# Substitutions in a nanobody designed against a Myxococcus N-acetyltransferase

Target, the Myxococcus N-acetyltransferase: MMRPAEERDAPALARIYNQAMKPGIYAVPVNKPVTAEDRVAWLKRFQPPFGAWVYETPSGDVQGWCSLIPFAVRPSYPGIAEISAYVDETHRASGIGGLLLACLVSEARKRGLRSLVSLAFEKNVVSISGCLQAGFRPMALLPDVATFGDHFETVAWIQKDLLEEDPPALRHLLEKGSSSRGGAR

Starting nanobody, numbered sequentially along the chain: QVQLQESGGGLVQAGGSLRLSCAASGRTNLIYITGWFRQAPGKEREFVAAVGWGGSVTYYADSVKGRFTISRDNAKNTVFLQMNSLKPEDTAVYYCAGGNNLDDVPRPEGYDYWGKGTQVTVSS

The two are predicted to dock like this:
């Protein structure tokens, strides 16, 4: 079940993010681990239209999270957000990544955004594949821009136009997410 | 609205080399993965090789690994297949294909756009 992230989620946000720093998976640059305190502070900085969400099981376990963050600081770019999505390492390949992307697309549309950007390591084939199946398309390669241990890696800039028709797989997930989280009617 | 056009096929002696090209036109950012498949008469299409949009992520069938090299030139919207140490078993029509499904790259069902094919014949 997808819900807005809360400060109580900070330990899970940090844990899952730190799992993605492993050098062989090419999800985030290897760096100092983030702490739960870092994630409390991070959650407090969100301003509309940006936000963060968690995937929580019925037993209360957070198994993934995602966010919409600013792509650029210029006020004239209010229609775009950068996405992040992370799944707990013990639950990868369970479909949670697709649910996170569906949540991001749904929330971005509610908030009036027009485009989403993913800046992913080119070698992060899993993340790129999920985004492509959600309708992201390649825009640019940024060679040697992301530090990765003692060398640099290429980042792919892939982007979804939220005004275009969604691929069937994403459309099905958006329909299911709508019925399961639909709020009061 | 992507067109794929293969070229570079022909007749070559066993042990020889050929270089196939696949030029993409139209809305080329609809393709992230470009692959080569081949089909001999009476057989199913067989995966040969594929390359991601950035050029650094490549895939090869076991039967061609070490002999074939796939590459791409994004400035020309063209993917190349360098085929070395050719064998009579490599004789087939070679098809270029483009798609966006990276989860099972060897499956032809993951590719939305297909070229018309180019004949490669390896004589013994």
């Amino acid at each position: 079940m997808m819900r807005p992230a809360e400060e109580r989620d900070a330990p899970a946000l940090a844990r899952i993010y730190n799992q993605a720093m492993k050098p062989g998976i090419y999800a985030v640059p290897v760096n100092k681990p983030v702490t739960a305190e870092d994630r409390v502070a991070w959650l407090k900085r969100f301003q509309p239209p940006f936000g963060a969400w968690v995937y929580e099981t019925p037993s209360g376990d957070v198994q993934g999270w995602c966010s919409l963050i600013p792509f650029a600081v210029r006020p004239s770019y209010p229609g775009i957000a950068e996405i992040s999505a992370y799944v707990d390492e013990t639950h990868r390949a369970s479909g949670i990544g697709g649910l996170l992307l569906a949540c991001l697309v749904s929330e971005a549309r509610k908030r009036g955004l027009r485009s989403l950007v993913s800046l992913a390591f080119e070698k992060n084939v899993v993340s790129i594949s999920g985004c492509l199946q959600a309708g992201f398309r390649p825009m640019a390669l940024l060679p040697d821009v992301a530090t990765f241990g003692d060398h640099f890696e290429t980042v792919a800039w892939i982007q979804k136009d939220l005004l275009e028709e969604d691929p069937p797989a994403l459309r099905h997930l958006l329909e299911k997410g709508s019925s399961s989280r639909g709020g009061a009617r | 609205q992507v067109q794929l056009q293969e070229s570079g096929g022909g007749l070559v002696q066993a042990g020889g080399s050929l270089r196939l090209s696949c030029a993409a036109s139209g809305r080329t950012n609809l393709i992230y993965i470009t692959g080569w498949f081949r089909q001999a008469p009476g057989k199913e299409r067989e995966f040969v090789a594929a390359v991601g949009w950035g050029g650094s992520v490549t895939y090869y069938a076991d039967s061609v690994k070490g002999r074939f090299t796939i590459s791409r030139d994004n400035a020309k919207n063209t993917v190349f297949l360098q085929m070395n140490s050719l064998k009579p078993e490599d004789t087939a029509v070679y098809y270029c294909a483009g798609g966006n499904n990276l989860d099972d790259v060897p499956r032809p069902e993951g590719y939305d756009y297909w070229g018309k094919g180019t004949q490669v014949t390896v004589s013994s």

All structures and outcomes described here were predicted by computation, and none was measured in an experiment.

1. The first mutant was Y32F/L102I. The nanobody's Tyr32, in CDR1, lay against target Ile128, Leu132 and Pro138. Its Leu102, in CDR3, touched target Val125, Ile128, Ser129 and Leu132, and its backbone hydrogen-bonded to that serine. When it came to this pair, predicted binding got far worse. The model could not place the nanobody reliably, so there were no new contacts to read, and the loss could not be divided between the two substitutions.

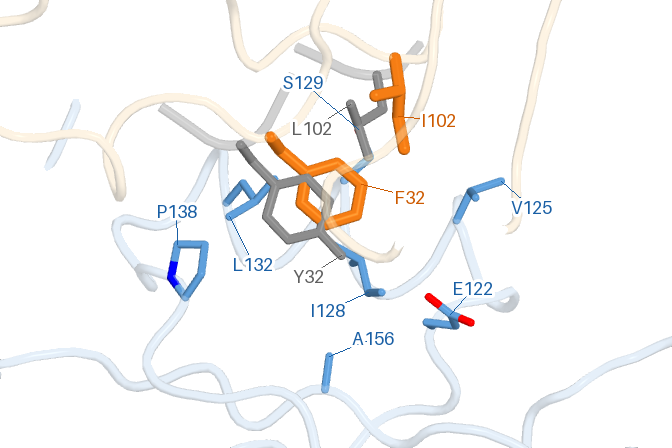
Y32F/L102I near target Val125, Ile128, Leu132 and Pro138, with old side chains in gray, new ones in orange and target residues in blue. Only one of the repeated predictions is pictured each time, with dashes for its possible hydrogen bonds; the text follows the consensus of the predictions, so the two can differ.

2. Y32L/L102V shrank the same two side chains, which met the target helix at Ile128 and Leu132. Predicted affinity was flagged as sharply down, again without a dependable structure of the complex. The smaller residues may have covered this hydrophobic surface too poorly.

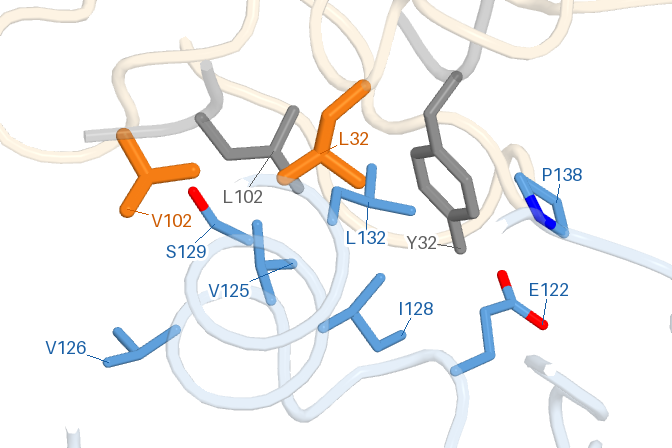
Y32L/L102V beside target Val125, Ile128, Leu132 and Pro138.

3. Y32H/L102I put a smaller, more polar ring where the tyrosine met target Pro138, and moved the branch point of the side chain lying along the target helix. At a glance, the pair seemed to hurt predicted binding badly. No trustworthy binding mode emerged to show which substitution mattered.

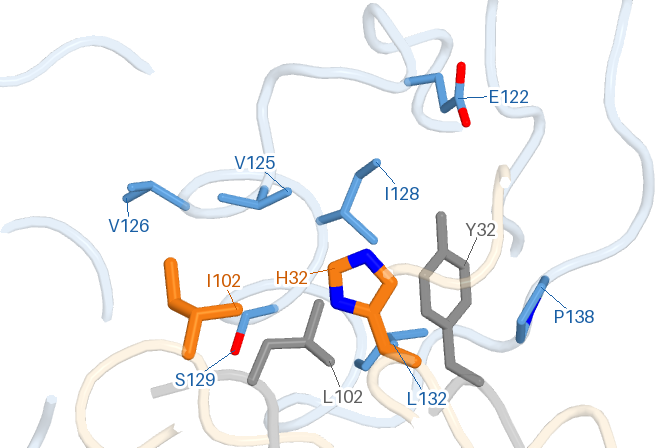
Y32H/L102I with target Ile128, Ser129, Leu132 and Pro138.

4. Y32F alone removed just the hydroxyl from the ring resting on target Ile128, Leu132 and Pro138. Modelled binding got far worse, and the nanobody's placement was again uncertain. This substitution was therefore enough to cause a large loss, which left the effects of isoleucine and valine at binder position 102 unresolved. The starting design remained the parent sequence.

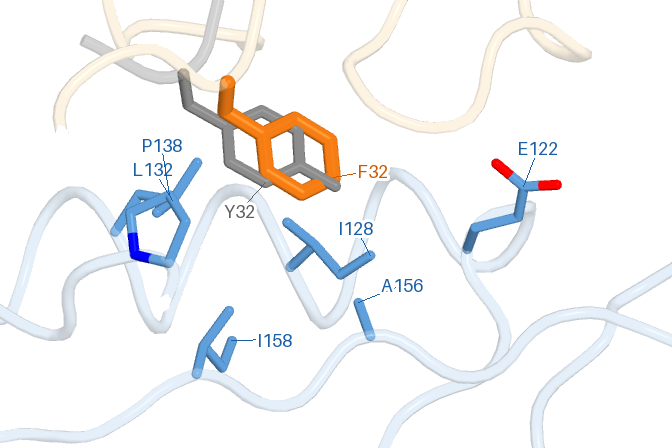
Y32F among target Glu122, Ile128, Leu132 and Pro138.

5. L30D replaced a CDR1 leucine that only grazed target Arg137. Predicted affinity went up, and this mutant became the parent sequence. Asp30 formed a salt bridge with that arginine, so a well-placed negative charge was the likely reason. Elsewhere in the binder, Asn29 gained a hydrogen bond to the backbone of target Pro138, while Val57 and Asn100 came to rest against target Lys123 and Arg137, respectively.

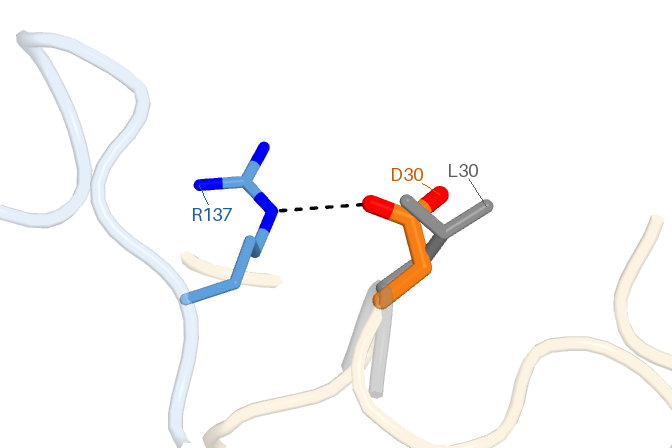
L30D next to target Arg137.

6. W53M/D103I changed the CDR2 tryptophan lying on target Pro138, Ala140 and Leu141, and the CDR3 aspartate hydrogen-bonded to target Ser129 and Gln133. The pair appeared to weaken predicted binding. Met53 reached the same three strand residues, while Ile103 traded the hydrogen bonds for packing against target Val126 and Ser129. Binder Asn29 and Gly55 also lost hydrogen bonds, and binder Arg27 came close to the similarly charged target Arg137. Thinner coverage of the strand or poorer polar pairing could have been responsible.

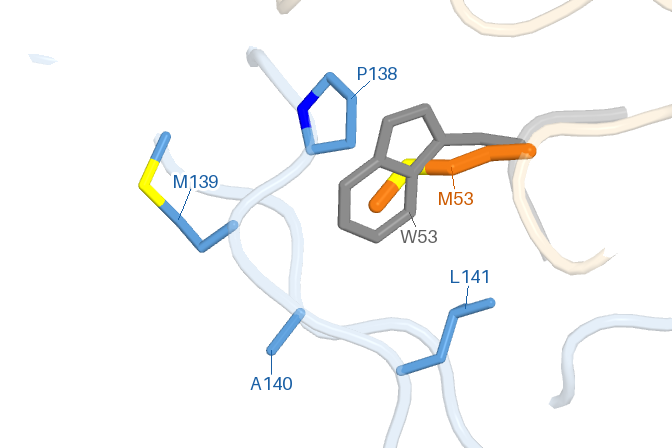
W53M over target Pro138, Met139, Ala140 and Leu141.

7. N100D/D103L altered two CDR3 residues: Asn100, which leaned on target Arg137, and Asp103, the partner of target Ser129 and Gln133. With these substitutions, computed binding got worse. Asp100 made a salt bridge to target Arg137 and touched Leu132, and Leu103 met target Val126 and Ser129. However, binder positions 29 and 103 lost their hydrogen bonds, and binder Leu102 left target Leu132. The added salt bridge apparently did not make up for these losses.

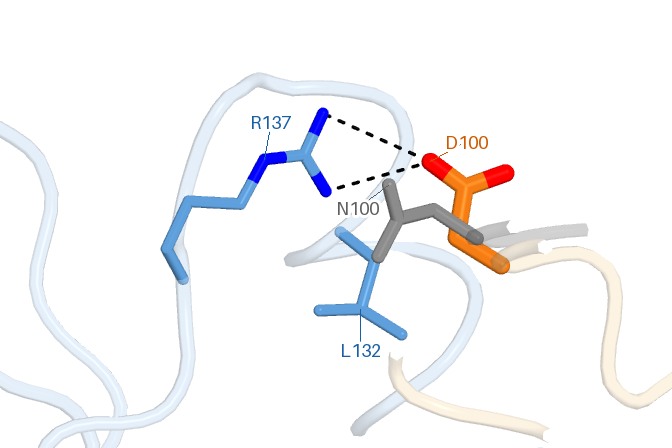
N100D with target Leu132 and Arg137.

8. N100L/D103Q placed leucine at the position facing target Arg137 and a neutral amide at the one bonded to target Ser129 and Gln133. The affinity prediction rose, and both substitutions entered the parent sequence. Leu100 still lay against the arginine, Gln103 only brushed the aspartate's former partners, and binder Asn29 lost its hydrogen bond. These contacts did not explain the gain, although leucine may have suited the hydrocarbon part of the arginine side chain.

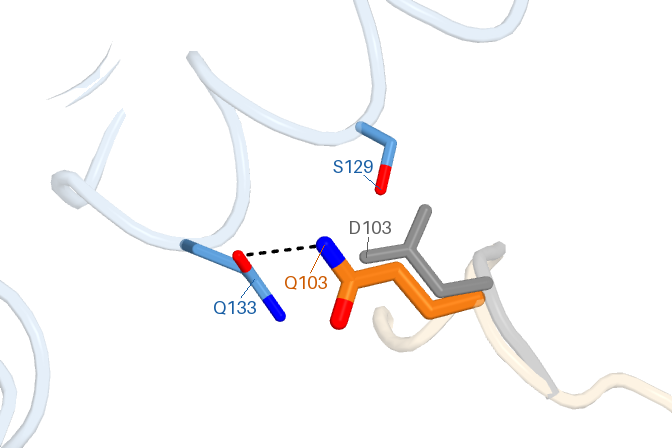
D103Q beside target Ser129 and Gln133.

9. Y32F was tried in the new parent sequence, where Tyr32 still touched target Ile128, Leu132 and Pro138. It seemed to hurt modelled binding. Phe32 kept all three contacts, but the backbones of binder Gly55 and Ser56 lost their hydrogen bonds to target Glu122. The hydroxyl may have helped seat the nanobody, though no hydrogen bond of its own to the target was identified.

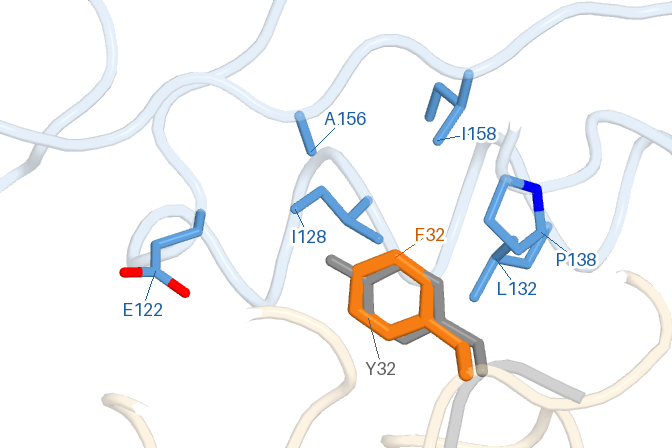
Y32F surrounded by target Glu122, Ile128, Leu132, Pro138, Ala156 and Ile158.

10. V57L/L100K enlarged the CDR2 valine resting on target Lys123 and Val125, and replaced the leucine on target Arg137. For this mutant, predicted binding got worse. Both side chains changed partners, Leu57 to target Glu122 and Lys100 to target Leu132, and the CDR2 backbone bonds to Glu122 disappeared. The arginine may have repelled the lysine, or the larger leucine may have fitted poorly, but neither was tested alone.

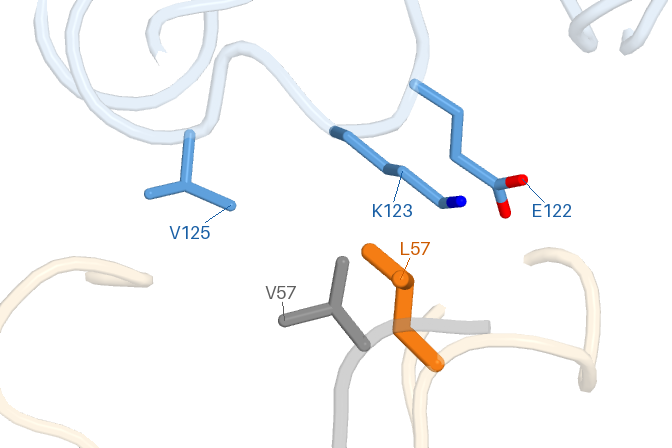
V57L near target Glu122, Lys123 and Val125.

11. Y32F/G54A took the hydroxyl from the ring on target Ile128, Leu132 and Pro138, and added a methyl to a CDR2 glycine that scarcely reached target Glu122 and Leu141. Computed affinity was marked steeply down. Phe32 retained the ring's contacts and Ala54 pressed against both target neighbors, but binder Gly55 and Ser56 lost their backbone bonds to Glu122. Since Y32F alone had cost less in this parent sequence, the alanine probably added a penalty, perhaps by restricting the loop.

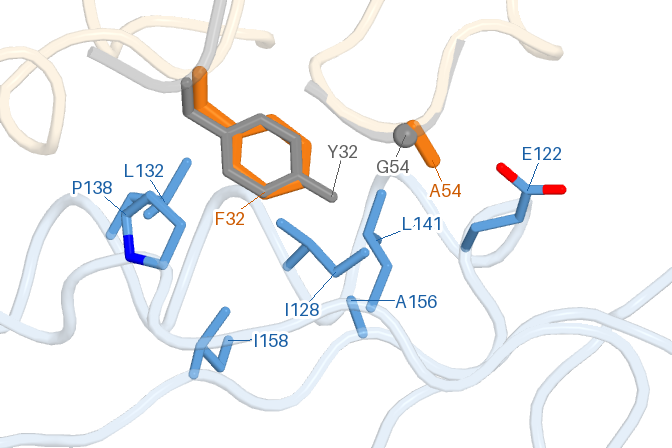
Y32F/G54A with target Glu122, Ile128, Leu132, Pro138 and Leu141.

12. G55H gave a side chain to the CDR2 glycine whose backbone hydrogen-bonded to target Glu122. It looked about neutral for predicted binding, and the parent sequence was kept. His55 lost the bond and made only glancing contact with the glutamate, suggesting that this particular bond was dispensable.

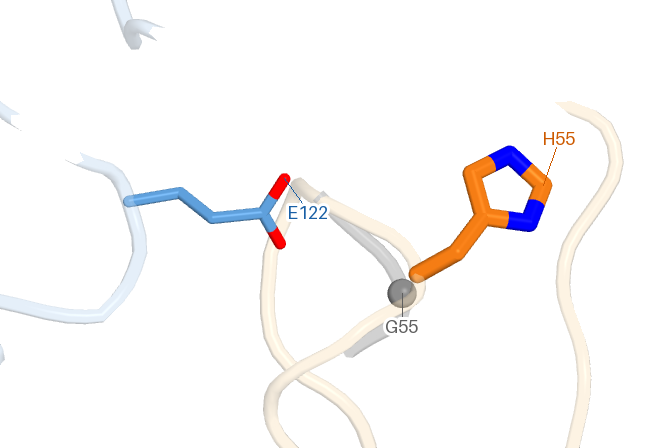
G55H beside target Glu122.

13. S56Y replaced the CDR2 serine that hydrogen-bonded to target Glu122 through both backbone and side chain. Here, modelled binding got worse. Tyr56 lay against target Glu122 and Thr154 without either bond, although binder Gly54 picked up a backbone bond to the glutamate. The large ring may have been awkward to accommodate so close to the target loop.

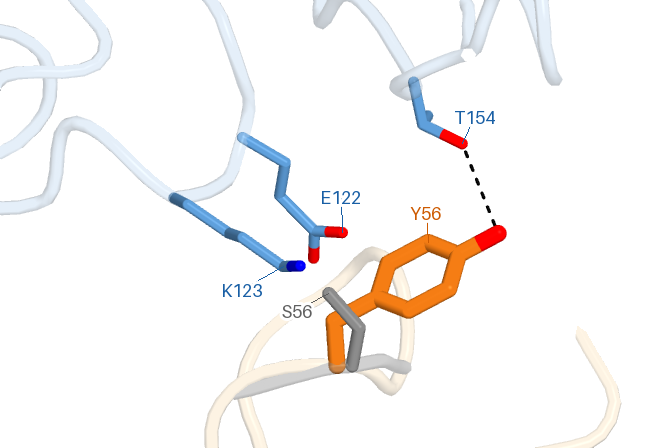
S56Y with target Glu122, Lys123 and Thr154.

14. W53D exchanged the tryptophan spanning target Pro138, Met139, Ala140 and Leu141 for a short, acidic residue. Expected affinity fell sharply, and the model settled on no reliable complex. Aspartate probably covered little of this nonpolar strand, and its charge would have been costly to remove from water.

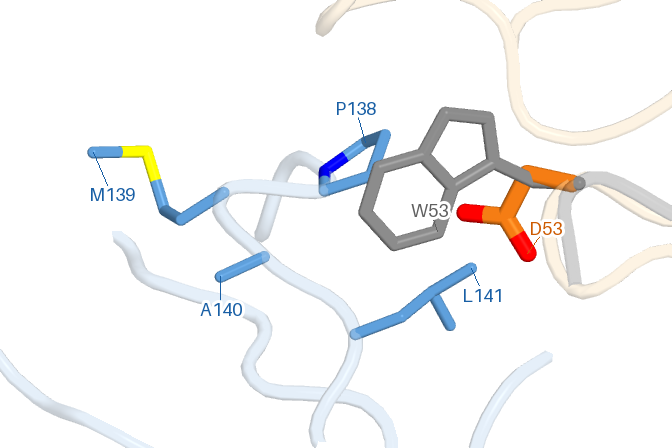
W53D laid onto the earlier design's pose, with target Pro138, Met139, Ala140 and Leu141.

15. G54F put an aromatic ring on the glycine that lightly touched target Glu122 and Leu141. This seemed to harm predicted binding. Phe54 settled on target Ala140 and Leu141, but binder Trp53 lost its contact with that leucine, and the CDR2 backbone bonds to target Glu122 were lost. Together with the alanine result, this suggested that the loop benefited from glycine's small size or flexibility.

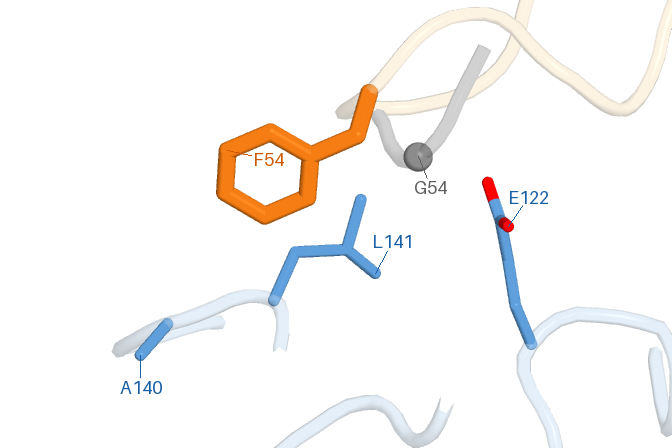
G54F near target Glu122, Ala140 and Leu141.

16. G52L/S56A changed a CDR2 glycine with no consistent target contact, along with the serine bonded to target Glu122. When it came to this pair, predicted binding got better, and the mutant became the parent sequence. Leu52 reached target Val125, and Ala56 rested on target Glu122, while the hydrogen bonds from binder positions 55 and 56 vanished. The new hydrophobic contact plausibly outweighed them, although neither substitution was isolated.

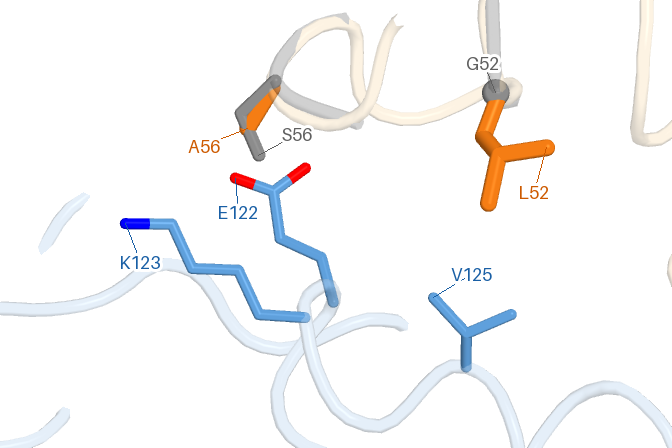
G52L/S56A with target Glu122, Lys123 and Val125.

17. Y32F/Q103D altered the tyrosine on target Ile128, Leu132 and Pro138, and the glutamine that by now hydrogen-bonded to target Gln133. Predicted affinity was flagged as down. Phe32 kept the same neighbors, and Asp103 bonded to both target Ser129 and Gln133, so the contacts offered no explanation. Given its earlier behavior, Y32F could have accounted for the decline by itself.

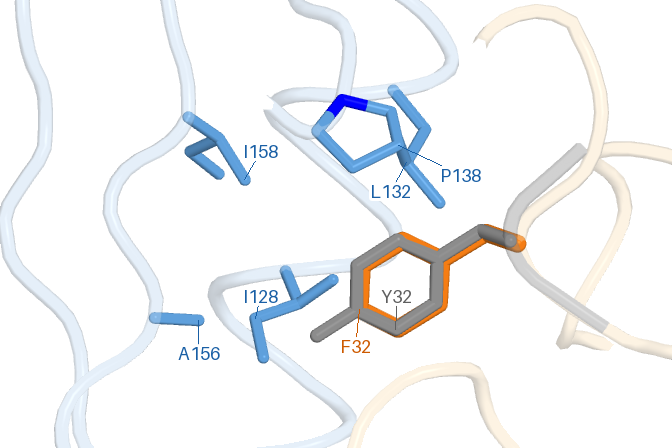
Y32F against target Ile128, Leu132 and Pro138.

18. L100N restored the original asparagine in place of the leucine lying on target Arg137. The reversion appeared to hurt computed binding, so leucine stayed. Asn100 touched the same arginine, leaving no change of partner to explain the loss, though a nonpolar side chain may have packed better there. This single substitution supported a contribution from Leu100 to the gain in mutant 8.

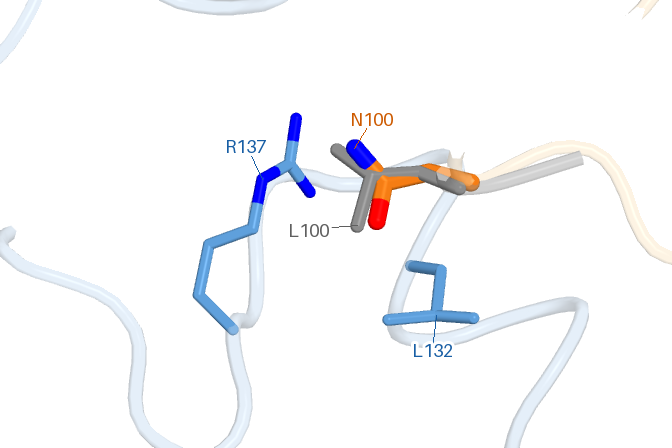
L100N beside target Leu132 and Arg137.

The best design was mutant 16, which carried L30D/G52L/S56A/N100L/D103Q. It was predicted to bind far better than the starting nanobody, and its interface was modelled with confidence.

Final sequence: QVQLQESGGGLVQAGGSLRLSCAASGRTNDIYITGWFRQAPGKEREFVAAVLWGGAVTYYADSVKGRFTISRDNAKNTVFLQMNSLKPEDTAVYYCAGGLNLQDVPRPEGYDYWGKGTQVTVSS

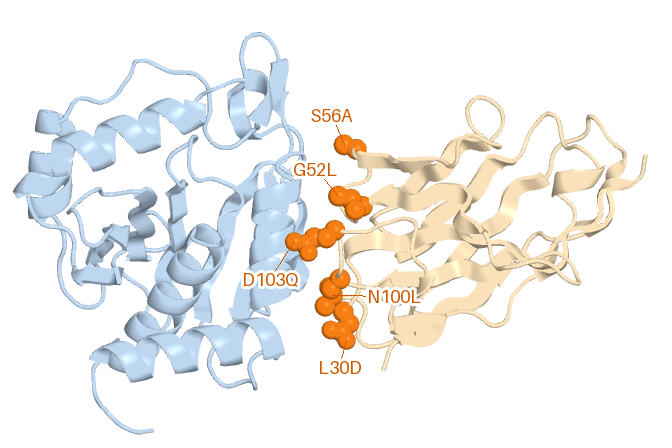
The whole final complex, with the target in pale blue, the binder in pale orange and side chains that differ from the start as orange spheres.

Against this target, the predictions favored aromatic and aliphatic coverage of a helix and its neighboring strand. The best-supported anchors were binder Tyr32, hydroxyl included, on target Ile128, Leu132 and Pro138, and binder Trp53 across target Pro138 to Leu141. Binder Leu52, Val57 and Leu102 gathered around target Val125, although these positions were only ever changed alongside another.

Around that core, the predictions favored meeting target Arg137 with an acid at binder position 30 and a leucine at position 100. Small residues suited the loop near target Glu122, with glycine at binder position 54 and alanine or serine at 56. Binder Gln103 hydrogen-bonded to target Gln133 and binder Arg27 formed a salt bridge with target Glu164, but their individual value was not established.

The predictions argued against replacing binder Tyr32, putting an acid at position 53, or adding bulk at 54 or 56. Hydrophobic residues at 103 and lysine at 100 appeared only in double mutants with weaker predicted binding, so they were weaker warnings. An extra salt bridge or hydrogen bond did not guarantee a gain, and the favored designs kept both aromatic anchors while improving the fit around them.